Side-chain changes in a minibinder designed against tRNA1(Val) (adenine(37)-N6)-methyltransferase

The target is tRNA1(Val) (adenine(37)-N6)-methyltransferase from a Bacteroidales bacterium.

Target sequence: MNSPITPSGEKRFRFKQFSLTDAGCAMKIGTDGVLLGSIAATYPADHILDVGTGCGLIALMIAQKSRGQITAIEVDPEAVAVARQNVQDSPWPEKIRVVHARFQDFVVSNDQRFDLVVCNPPFFLNSLLSPDAGRNIARHAESLPPDELLAGVKNKLSLNGNFLMVAPAEQEKYWLEAAQKEELFCRSLFRIFPKPGVKPKRVILGFSPLKGQMKSEKLIIETGHRHMFTEEYQSWTRDYYLHF

Starting binder sequence: GVNLSEKEILKVLKKFMRRIVKQKSDDVDEDEEAPVEVSKDGDILKFEAEKRQPHGNSSPLRAEFNLKTQELTVKLGFNRQSVKLKYIVKALQ

In silico complex, binder last:
Amino acid sequence: MNSPITPSGEKRFRFKQFSLTDAGCAMKIGTDGVLLGSIAATYPADHILDVGTGCGLIALMIAQKSRGQITAIEVDPEAVAVARQNVQDSPWPEKIRVVHARFQDFVVSNDQRFDLVVCNPPFFLNSLLSPDAGRNIARHAESLPPDELLAGVKNKLSLNGNFLMVAPAEQEKYWLEAAQKEELFCRSLFRIFPKPGVKPKRVILGFSPLKGQMKSEKLIIETGHRHMFTEEYQSWTRDYYLHF
Amino acid sequence: GVNLSEKEILKVLKKFMRRIVKQKSDDVDEDEEAPVEVSKDGDILKFEAEKRQPHGNSSPLRAEFNLKTQELTVKLGFNRQSVKLKYIVKALQ
Repeated sequence: MNSPITPSGEKRFRFKQFSLTDAGCAMKIGTDGVLLGSIAATYPADHILDVGTGCGLIALMIAQKSRGQITAIEVDPEAVAVARQNVQDSPWPEKIRVVHARFQDFVVSNDQRFDLVVCNPPFFLNSLLSPDAGRNIARHAESLPPDELLAGVKNKLSLNGNFLMVAPAEQEKYWLEAAQKEELFCRSLFRIFPKPGVKPKRVILGFSPLKGQMKSEKLIIETGHRHMFTEEYQSWTRDYYLHF
Repeated sequence: GVNLSEKEILKVLKKFMRRIVKQKSDDVDEDEEAPVEVSKDGDILKFEAEKRQPHGNSSPLRAEFNLKTQELTVKLGFNRQSVKLKYIVKALQ
């Protein structure tokens, strides 16, 4: 039995201005969340929505730089408890409200609009299966499928709002097409490369309800020497990672 | 149903799990193969795979395969998705 009642024995991830734990959360802290949070924190916004906040990582990263009010939604009650404690222990407990809800339910029960919506969505098997097989994936009640995510985001975005998400690079075309069906248009695209000379592994996509010119960028994490990070990766994450 | 032996099913599912882990991993060295641990509890095959990340805690991937229904259930963050073996076999061909 792990000692779940001794929080001091749990690993904490330390950033320059805050620390948190992802113990008890299904989705752990990783580069996907840190990069998404780093980019999201540069968007000016008064009302921010973090969909599927997990341990609260992205919400806390945004709170470090933004004066806005953050609503962080999570369906998993254990993760909600962890996120609430992380927020309470942070320098900005007044900026973040953690809401225990299915996103779909939040959408129909809440009239608020948001200037910035952020989501690090879970991986979906669709990209690993043939198109006809994808229609036969059974999903459980706590799931948030891409179509329900995008429809809800369209409902909650203000007219000048932005939706930021991270996804596997293989899903770039899928997400662009799915979002366009909801009249969410890509305005920002980061292709994330683990090192030079390889295929991208992730994309960070920025959508708006308003059409406009898309800005496309590359971000290479490592120089080609393992654990030696590029200046551009360090620049995006420097305000957070202790050793950058 | 798919007419494969348990040994063949195990081989197929380990390959599929490694494919999921490869897409999910932050690891910059794509040549490194993630270990997949398997155990059996009655008619259920349990899979666990894990990769370390440069700046974070490891993120275990867990899945269960029911030998009777031939259905794999994968826990992806907060989502649980189930797929029949026949579609997994098709995807790996």

All structures and binding outcomes described here are computational predictions, and none has been measured.

Step 1. The starting design is the first baseline. H55M replaces a binder loop histidine that rests against target F229, Y233, Y241 and F244. The change is predicted to be harmless but brings no gain, and it is not kept. M55 retains only target F229 and Y241, which suggests that the histidine's other contacts add little.

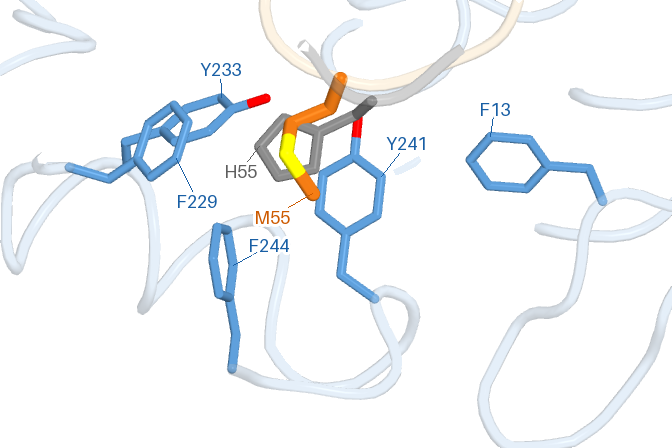
Binder change H55M near target F13, F229, Y233, Y241 and F244, with the old side chain in gray, the new one in orange and target residues in blue. Throughout, dashed lines are the polar contacts of just the one model drawn; the text goes by what most predictions agree on, which may be fewer bonds.

Step 2. L76A/Y87D alters a strand leucine that contacts target F123 and a helix tyrosine that lies against target A133 and hydrogen-bonds to N136. The pair ranks about level with the baseline, which stays in place. A76 still reaches target F123, and D87 keeps A133 but loses N136. Neither the leucine's bulk nor the tyrosine's hydrogen bond appears essential.

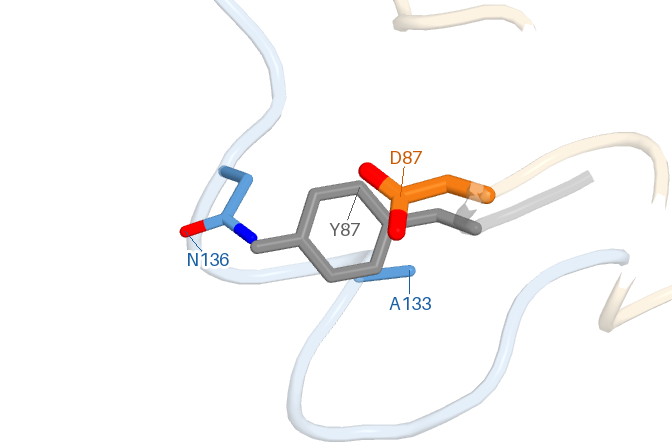
Binder change Y87D beside target A133 and N136.

Step 3. Q23S/H55F replaces the loop histidine along with a helix glutamine that contacts target F123, L128 and E170 and hydrogen-bonds to S127. The calculation is essentially indifferent, and neither change is kept. S23 preserves the backbone hydrogen bond to target R202 and forms another to E170, perhaps offsetting its lost contacts. F55 sits against target F229 and Y241, much as methionine does.

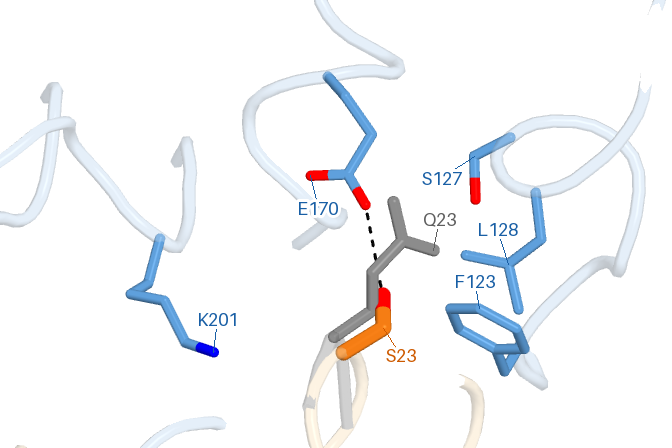
Binder change Q23S with target F123, S127, L128, E170 and K201.

Step 4. I20L/V28K changes a helix isoleucine seated on target F123, L125 and L128 and a loop valine touching target P194 and E222. The variant is predicted to bind worse and is dropped. It cannot be placed reliably on the target, so no contacts explain the result. Altered branching against a hydrophobic patch or the added charge could be responsible.

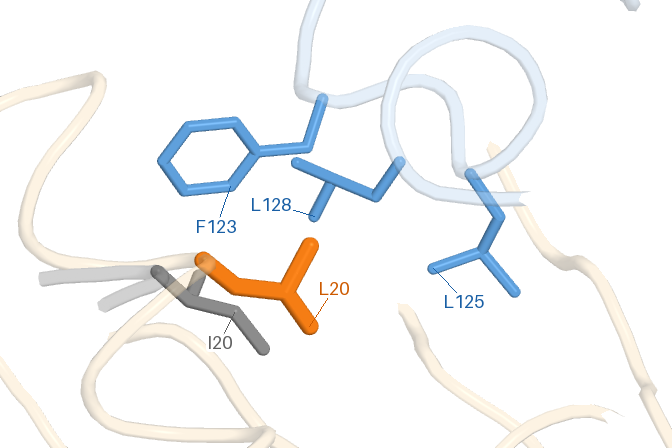
Binder change I20L with target F123, L125 and L128.

Step 5. P54Y replaces a loop proline that only grazes target F229. The modelled interface improves, and this design becomes the baseline. Y54 lies against target I221, E222 and F229. Its large aromatic side chain probably covers surface that the compact proline cannot reach.

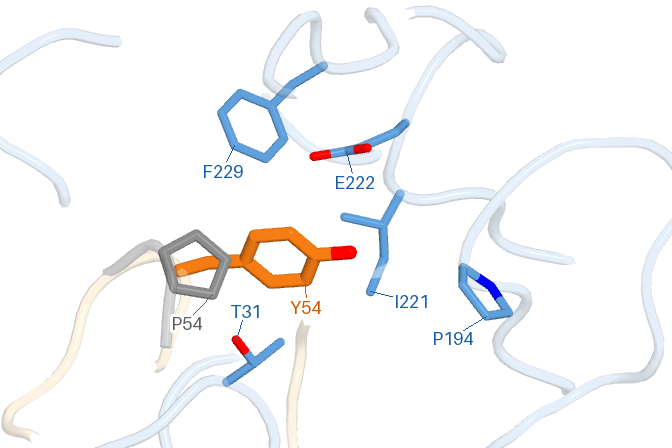
Binder change P54Y among target T31, P194, I221, E222 and F229.

Step 6. N57L acts on a strand asparagine that contacts and hydrogen-bonds to target D22. The calculation disfavors it, and the baseline stands. No dependable bound arrangement emerges for inspection. Leucine is similar in size but cannot hydrogen-bond through its side chain, so it may be a poor neighbor for the target carboxylate.

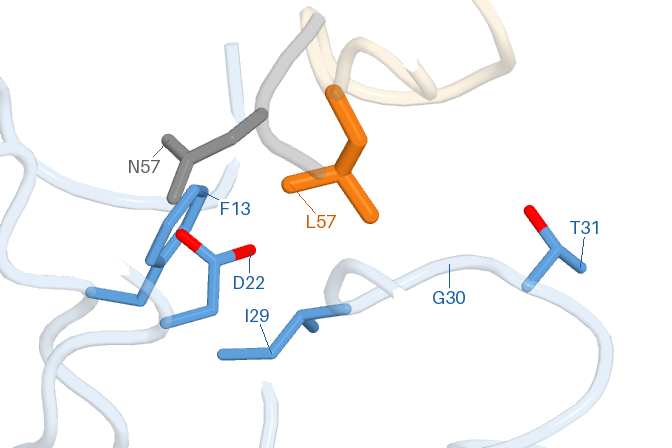
Binder change N57L near target F13, D22, I29, G30 and T31.

Step 7. E30M/V83W alters a loop glutamate with no persistent target contact and a strand valine that touches target L129. The variant ranks lower and is set aside. Its placement is too uncertain to assign contacts. Tryptophan may be too large for the valine's site, although its effect cannot be separated from that of E30M.

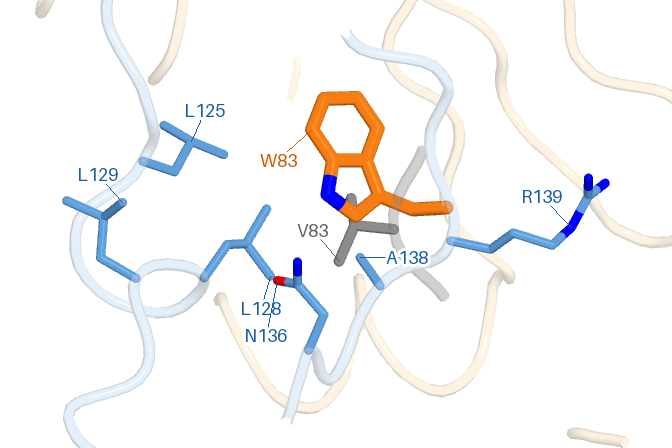
Binder change V83W with target L125, L128, L129, N136, A138 and R139.

Step 8. Q53Y/H55F changes a strand glutamine that has no stable target partner, together with the histidine, which now contacts target F229, Y233 and Y241 and hydrogen-bonds to Y233. The design is predicted to bind better, and both changes enter the baseline. Y53 rests on target M27 and K28 and hydrogen-bonds to the K28 backbone, while F55 moves to target F13, I29 and G30 and keeps Y241. Binder positions 53 to 55 now form an aromatic run that likely buries more surface. Since the pair containing H55F in step 3 gives no gain, any benefit of F55 may depend on the neighboring tyrosines.

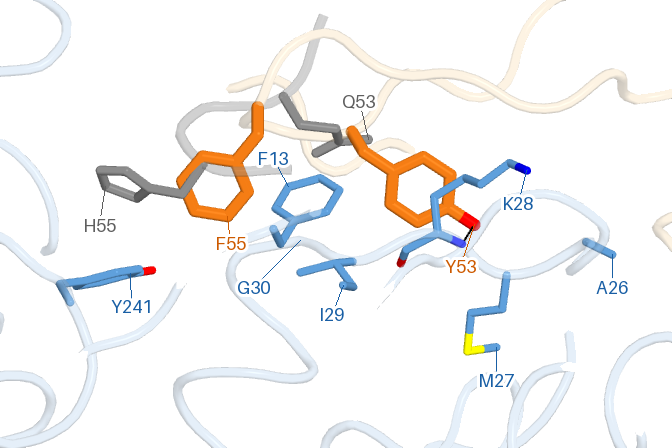
Binder changes Q53Y/H55F with target F13, A26, M27, K28, I29, G30 and Y241.

Step 9. V28Y/L76F replaces the valine next to target P194 and the leucine that, in this baseline, only brushes target F123. The pair is favored by the calculation and carried forward. F76 spans target A26, M27 and F123, plausibly filling a hydrophobic space that leucine leaves open. Y28 makes a backbone hydrogen bond to target K201, and binder E30 gains a salt bridge to target K199. This step alone cannot divide the credit between the changes.

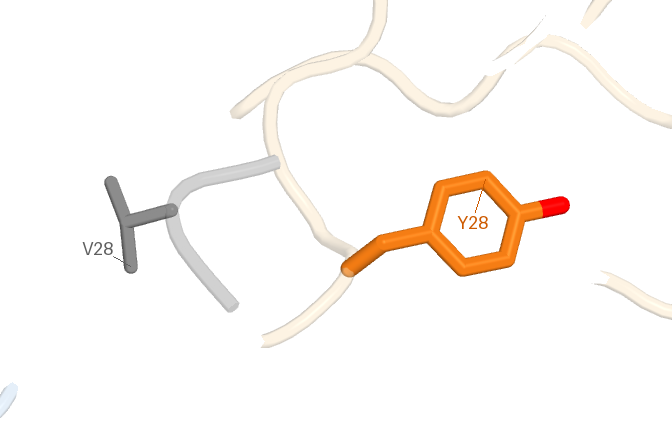
Binder change V28Y, with the old binder laid onto the new pose and no target residue close enough to be drawn.

Step 10. F76L returns the residue contacting target A26, M27 and F123 to leucine, leaving binder Y28 in place. The modelled interface deteriorates, so F76 stays. L76 makes only marginal contact with target A26 and M27, and binder N79 loses its hydrogen bond to target S143. The reversal isolates a contribution from phenylalanine. It also fits step 2: if leucine already falls short of this surface, trimming it to alanine should cost little.

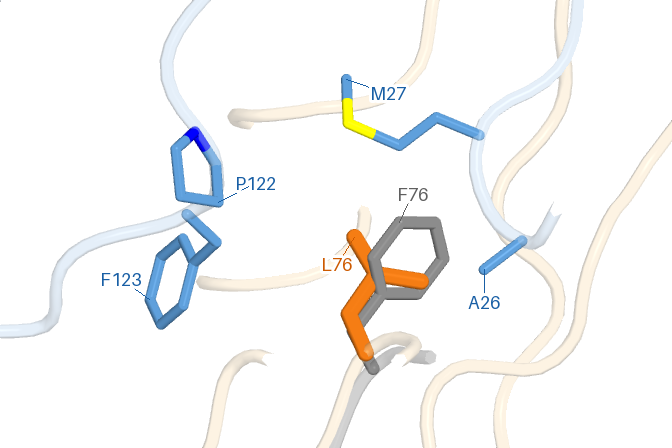
Binder change F76L beside target A26, M27, P122 and F123.

Step 11. L61I moves the branch point of a strand residue that leans on target F123. The ranking hardly moves, and the baseline keeps leucine. I61 has no lasting target contact, and the salt bridge from binder E30 to target K199 disappears, as do the contacts of binder N79 with target F123 and S143. These interactions seem dispensable in this setting.

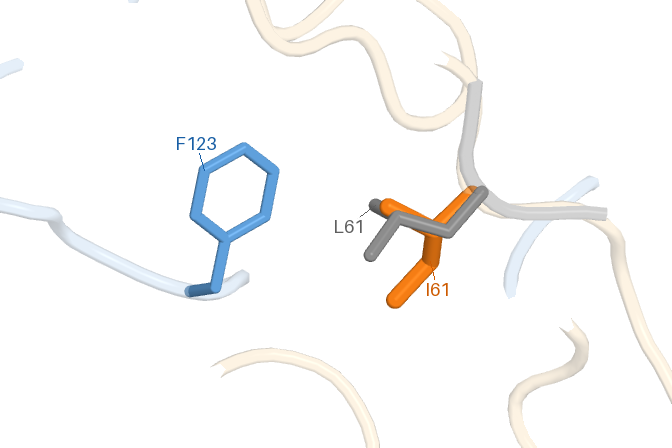
Binder change L61I next to target F123.

Step 12. E30T/S58Q replaces the glutamate paired with target K199 and a strand serine at the edge of target K28. Together they are predicted to be harmful and are discarded. T30 loses the salt bridge, Q58 remains peripheral, and binder Y54 no longer rests on target E222. The lost charge may matter, but the same bridge vanishes without penalty in step 11, so the contacts give no clear explanation.

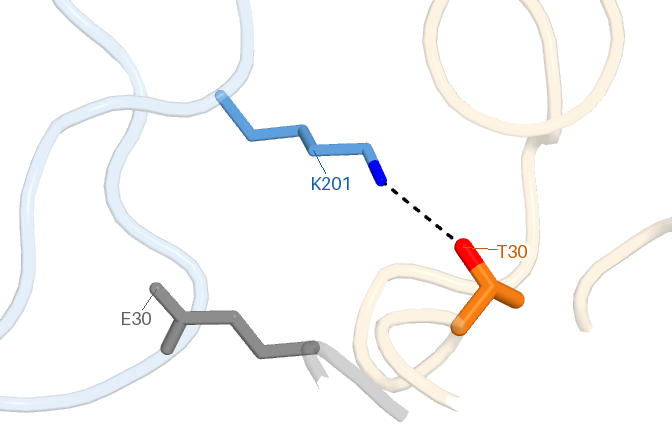
Binder change E30T near target K201, with the old binder laid onto the new pose.

Step 13. S25F/F55V alters a loop serine whose backbone hydrogen-bonds to target R202 and the phenylalanine lodged against target F13, I29, G30 and Y241. The variant ranks far lower, leaving the baseline unchanged. F25 keeps the backbone bond, whereas V55 loses the phenylalanine's contacts and merely skims target I5 and K11. Binder D27 also loses its salt bridge to target R226. Valine is probably too small for the site, though added bulk at position 25 may also disturb the binder's loop.

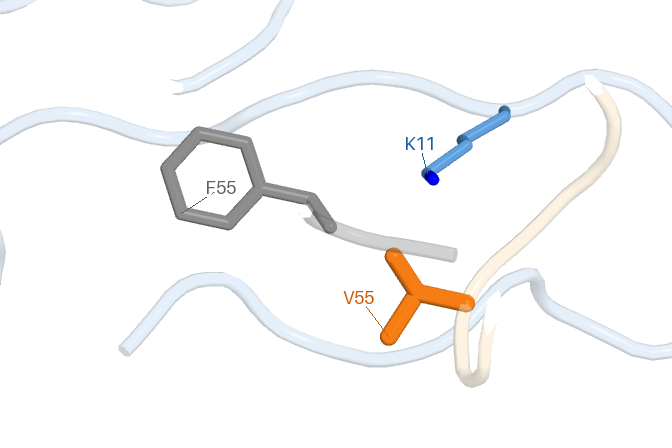
Binder change F55V near target K11, with the old binder superimposed on the new pose.

Step 14. D26E lengthens a loop aspartate that forms a salt bridge with target R202 and lies near the like-charged target D32. The change is predicted to be helpful and joins the baseline. E26 gives up the salt bridge but fits against target G30 and D32, hydrogen-bonding to the T31 side chain and the backbone of T31 and D32. The extra methylene apparently brings the carboxylate within reach of these donors, outweighing the nearby negative charge.

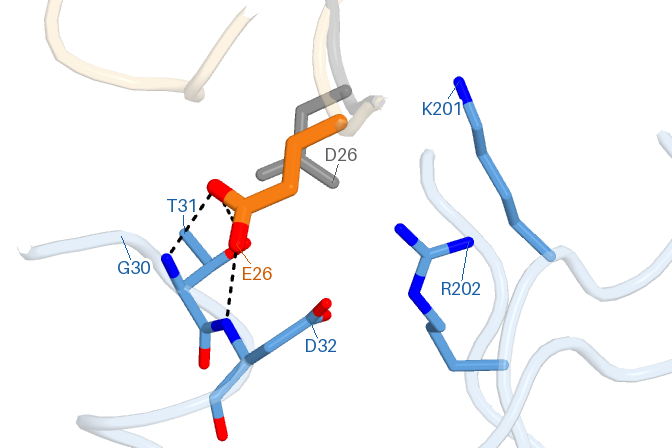
Binder change D26E with target G30, T31, D32, K201 and R202.

Step 15. E26V/F76H replaces the glutamate bonded to target T31 and D32 and the phenylalanine covering target A26, M27 and F123. Predicted binding is far worse, and neither change is retained. V26 loses the hydrogen bonds, and the more polar H76 keeps only target F123. Binder Y53 also loses its contact with target M27 and its bond to the K28 backbone. Weakening a polar anchor and a hydrophobic one together may account for the size of the drop.

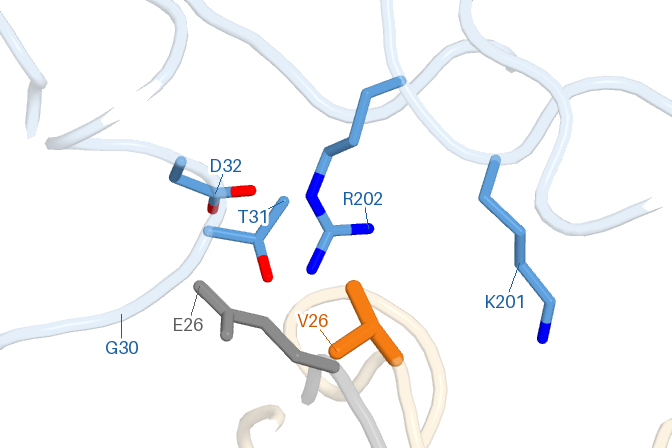
Binder change E26V with target G30, T31, D32, K201 and R202.

Step 16. Y28P/F78W changes a tyrosine that now scarcely meets target K201 and a loop phenylalanine lying on target V75, D76, P77 and E142. The pair is disfavored by the calculation and is not adopted. P28 contacts target P194 and R226, while W78 relocates to target P121, P122, F124 and L144, and binder F76 loses target A26. The larger ring may not fit the original site, or proline may restrict its loop unfavorably.

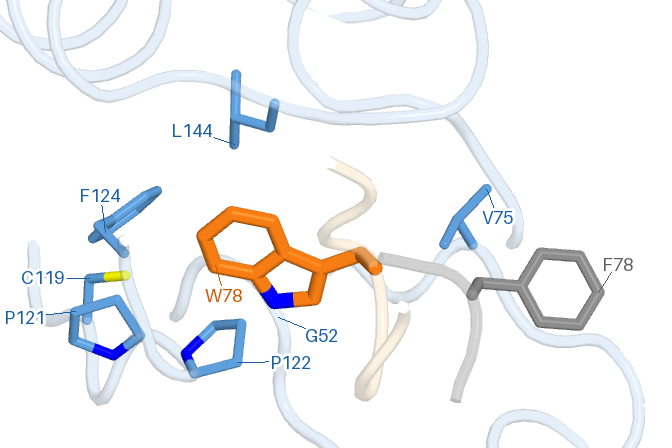
Binder change F78W among target G52, V75, C119, P121, P122, F124 and L144.

Step 17. S25P/D27S replaces the serine whose backbone bonds to target R202 and the aspartate paired with target R226. The modelled interface deteriorates, and the baseline is retained. Both interactions disappear, and the intervening binder E26 loses its hold on target D32. Proline's rigid backbone, the missing charge or both probably unsettle this loop.

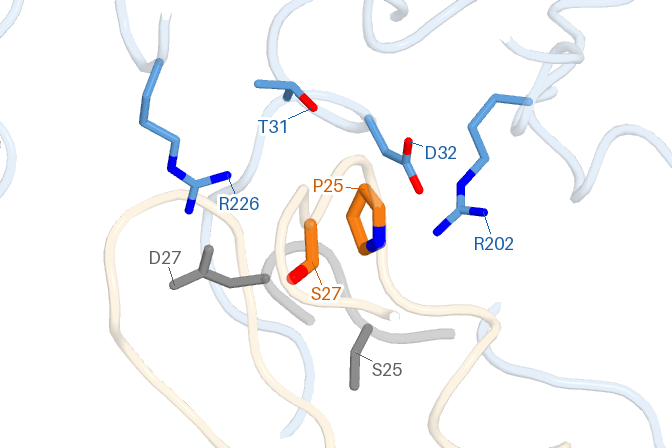
Binder changes S25P/D27S near target T31, D32, R202 and R226, with the old binder laid onto the new pose.

The best design is the one from step 14, carrying D26E/V28Y/Q53Y/P54Y/H55F/L76F. It ranks far higher than the starting design, and its interface is predicted with confidence.

Final binder sequence: GVNLSEKEILKVLKKFMRRIVKQKSEDYDEDEEAPVEVSKDGDILKFEAEKRYYFGNSSPLRAEFNLKTQELTVKFGFNRQSVKLKYIVKALQ

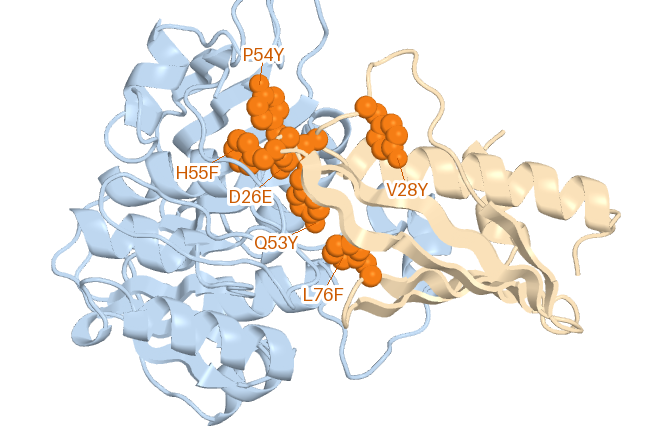
The whole final complex, with the target in pale blue, the binder in pale orange and side chains that differ from the start as orange spheres.

Against this target, the predictions favor aromatic side chains where smaller ones fall short of the surface. Binder Y54 reaches target E222 and F229, and binder F76 bridges target A26, M27 and F123; each is supported by a change made alone. Binder Y53 and F55, supported as a pair, cover target M27 to G30, F13 and Y241. The polar part of the interface favors glutamate at binder position 26, bonded to target T31 and D32, within a loop that keeps its backbone bonds to target R202 and pairs binder D27 with target R226. Binder Y28 has no demonstrated benefit of its own.

Much of the remaining interface is inherited. Hydrophobic binder residues F16, I20 and V83 cover target L125, L128 and L129, while binder N79 to S82 supply hydrogen bonds whose importance is not directly tested. The predictions argue against leucine at binder positions 57 and 76. With less certainty, because the changes come in pairs, they also disfavor valine at 26 or 55, histidine at 76, tryptophan at 78 or 83, and proline at 25 or 28. Added bulk appears useful where it reaches new target surface while leaving the neighboring anchors in place.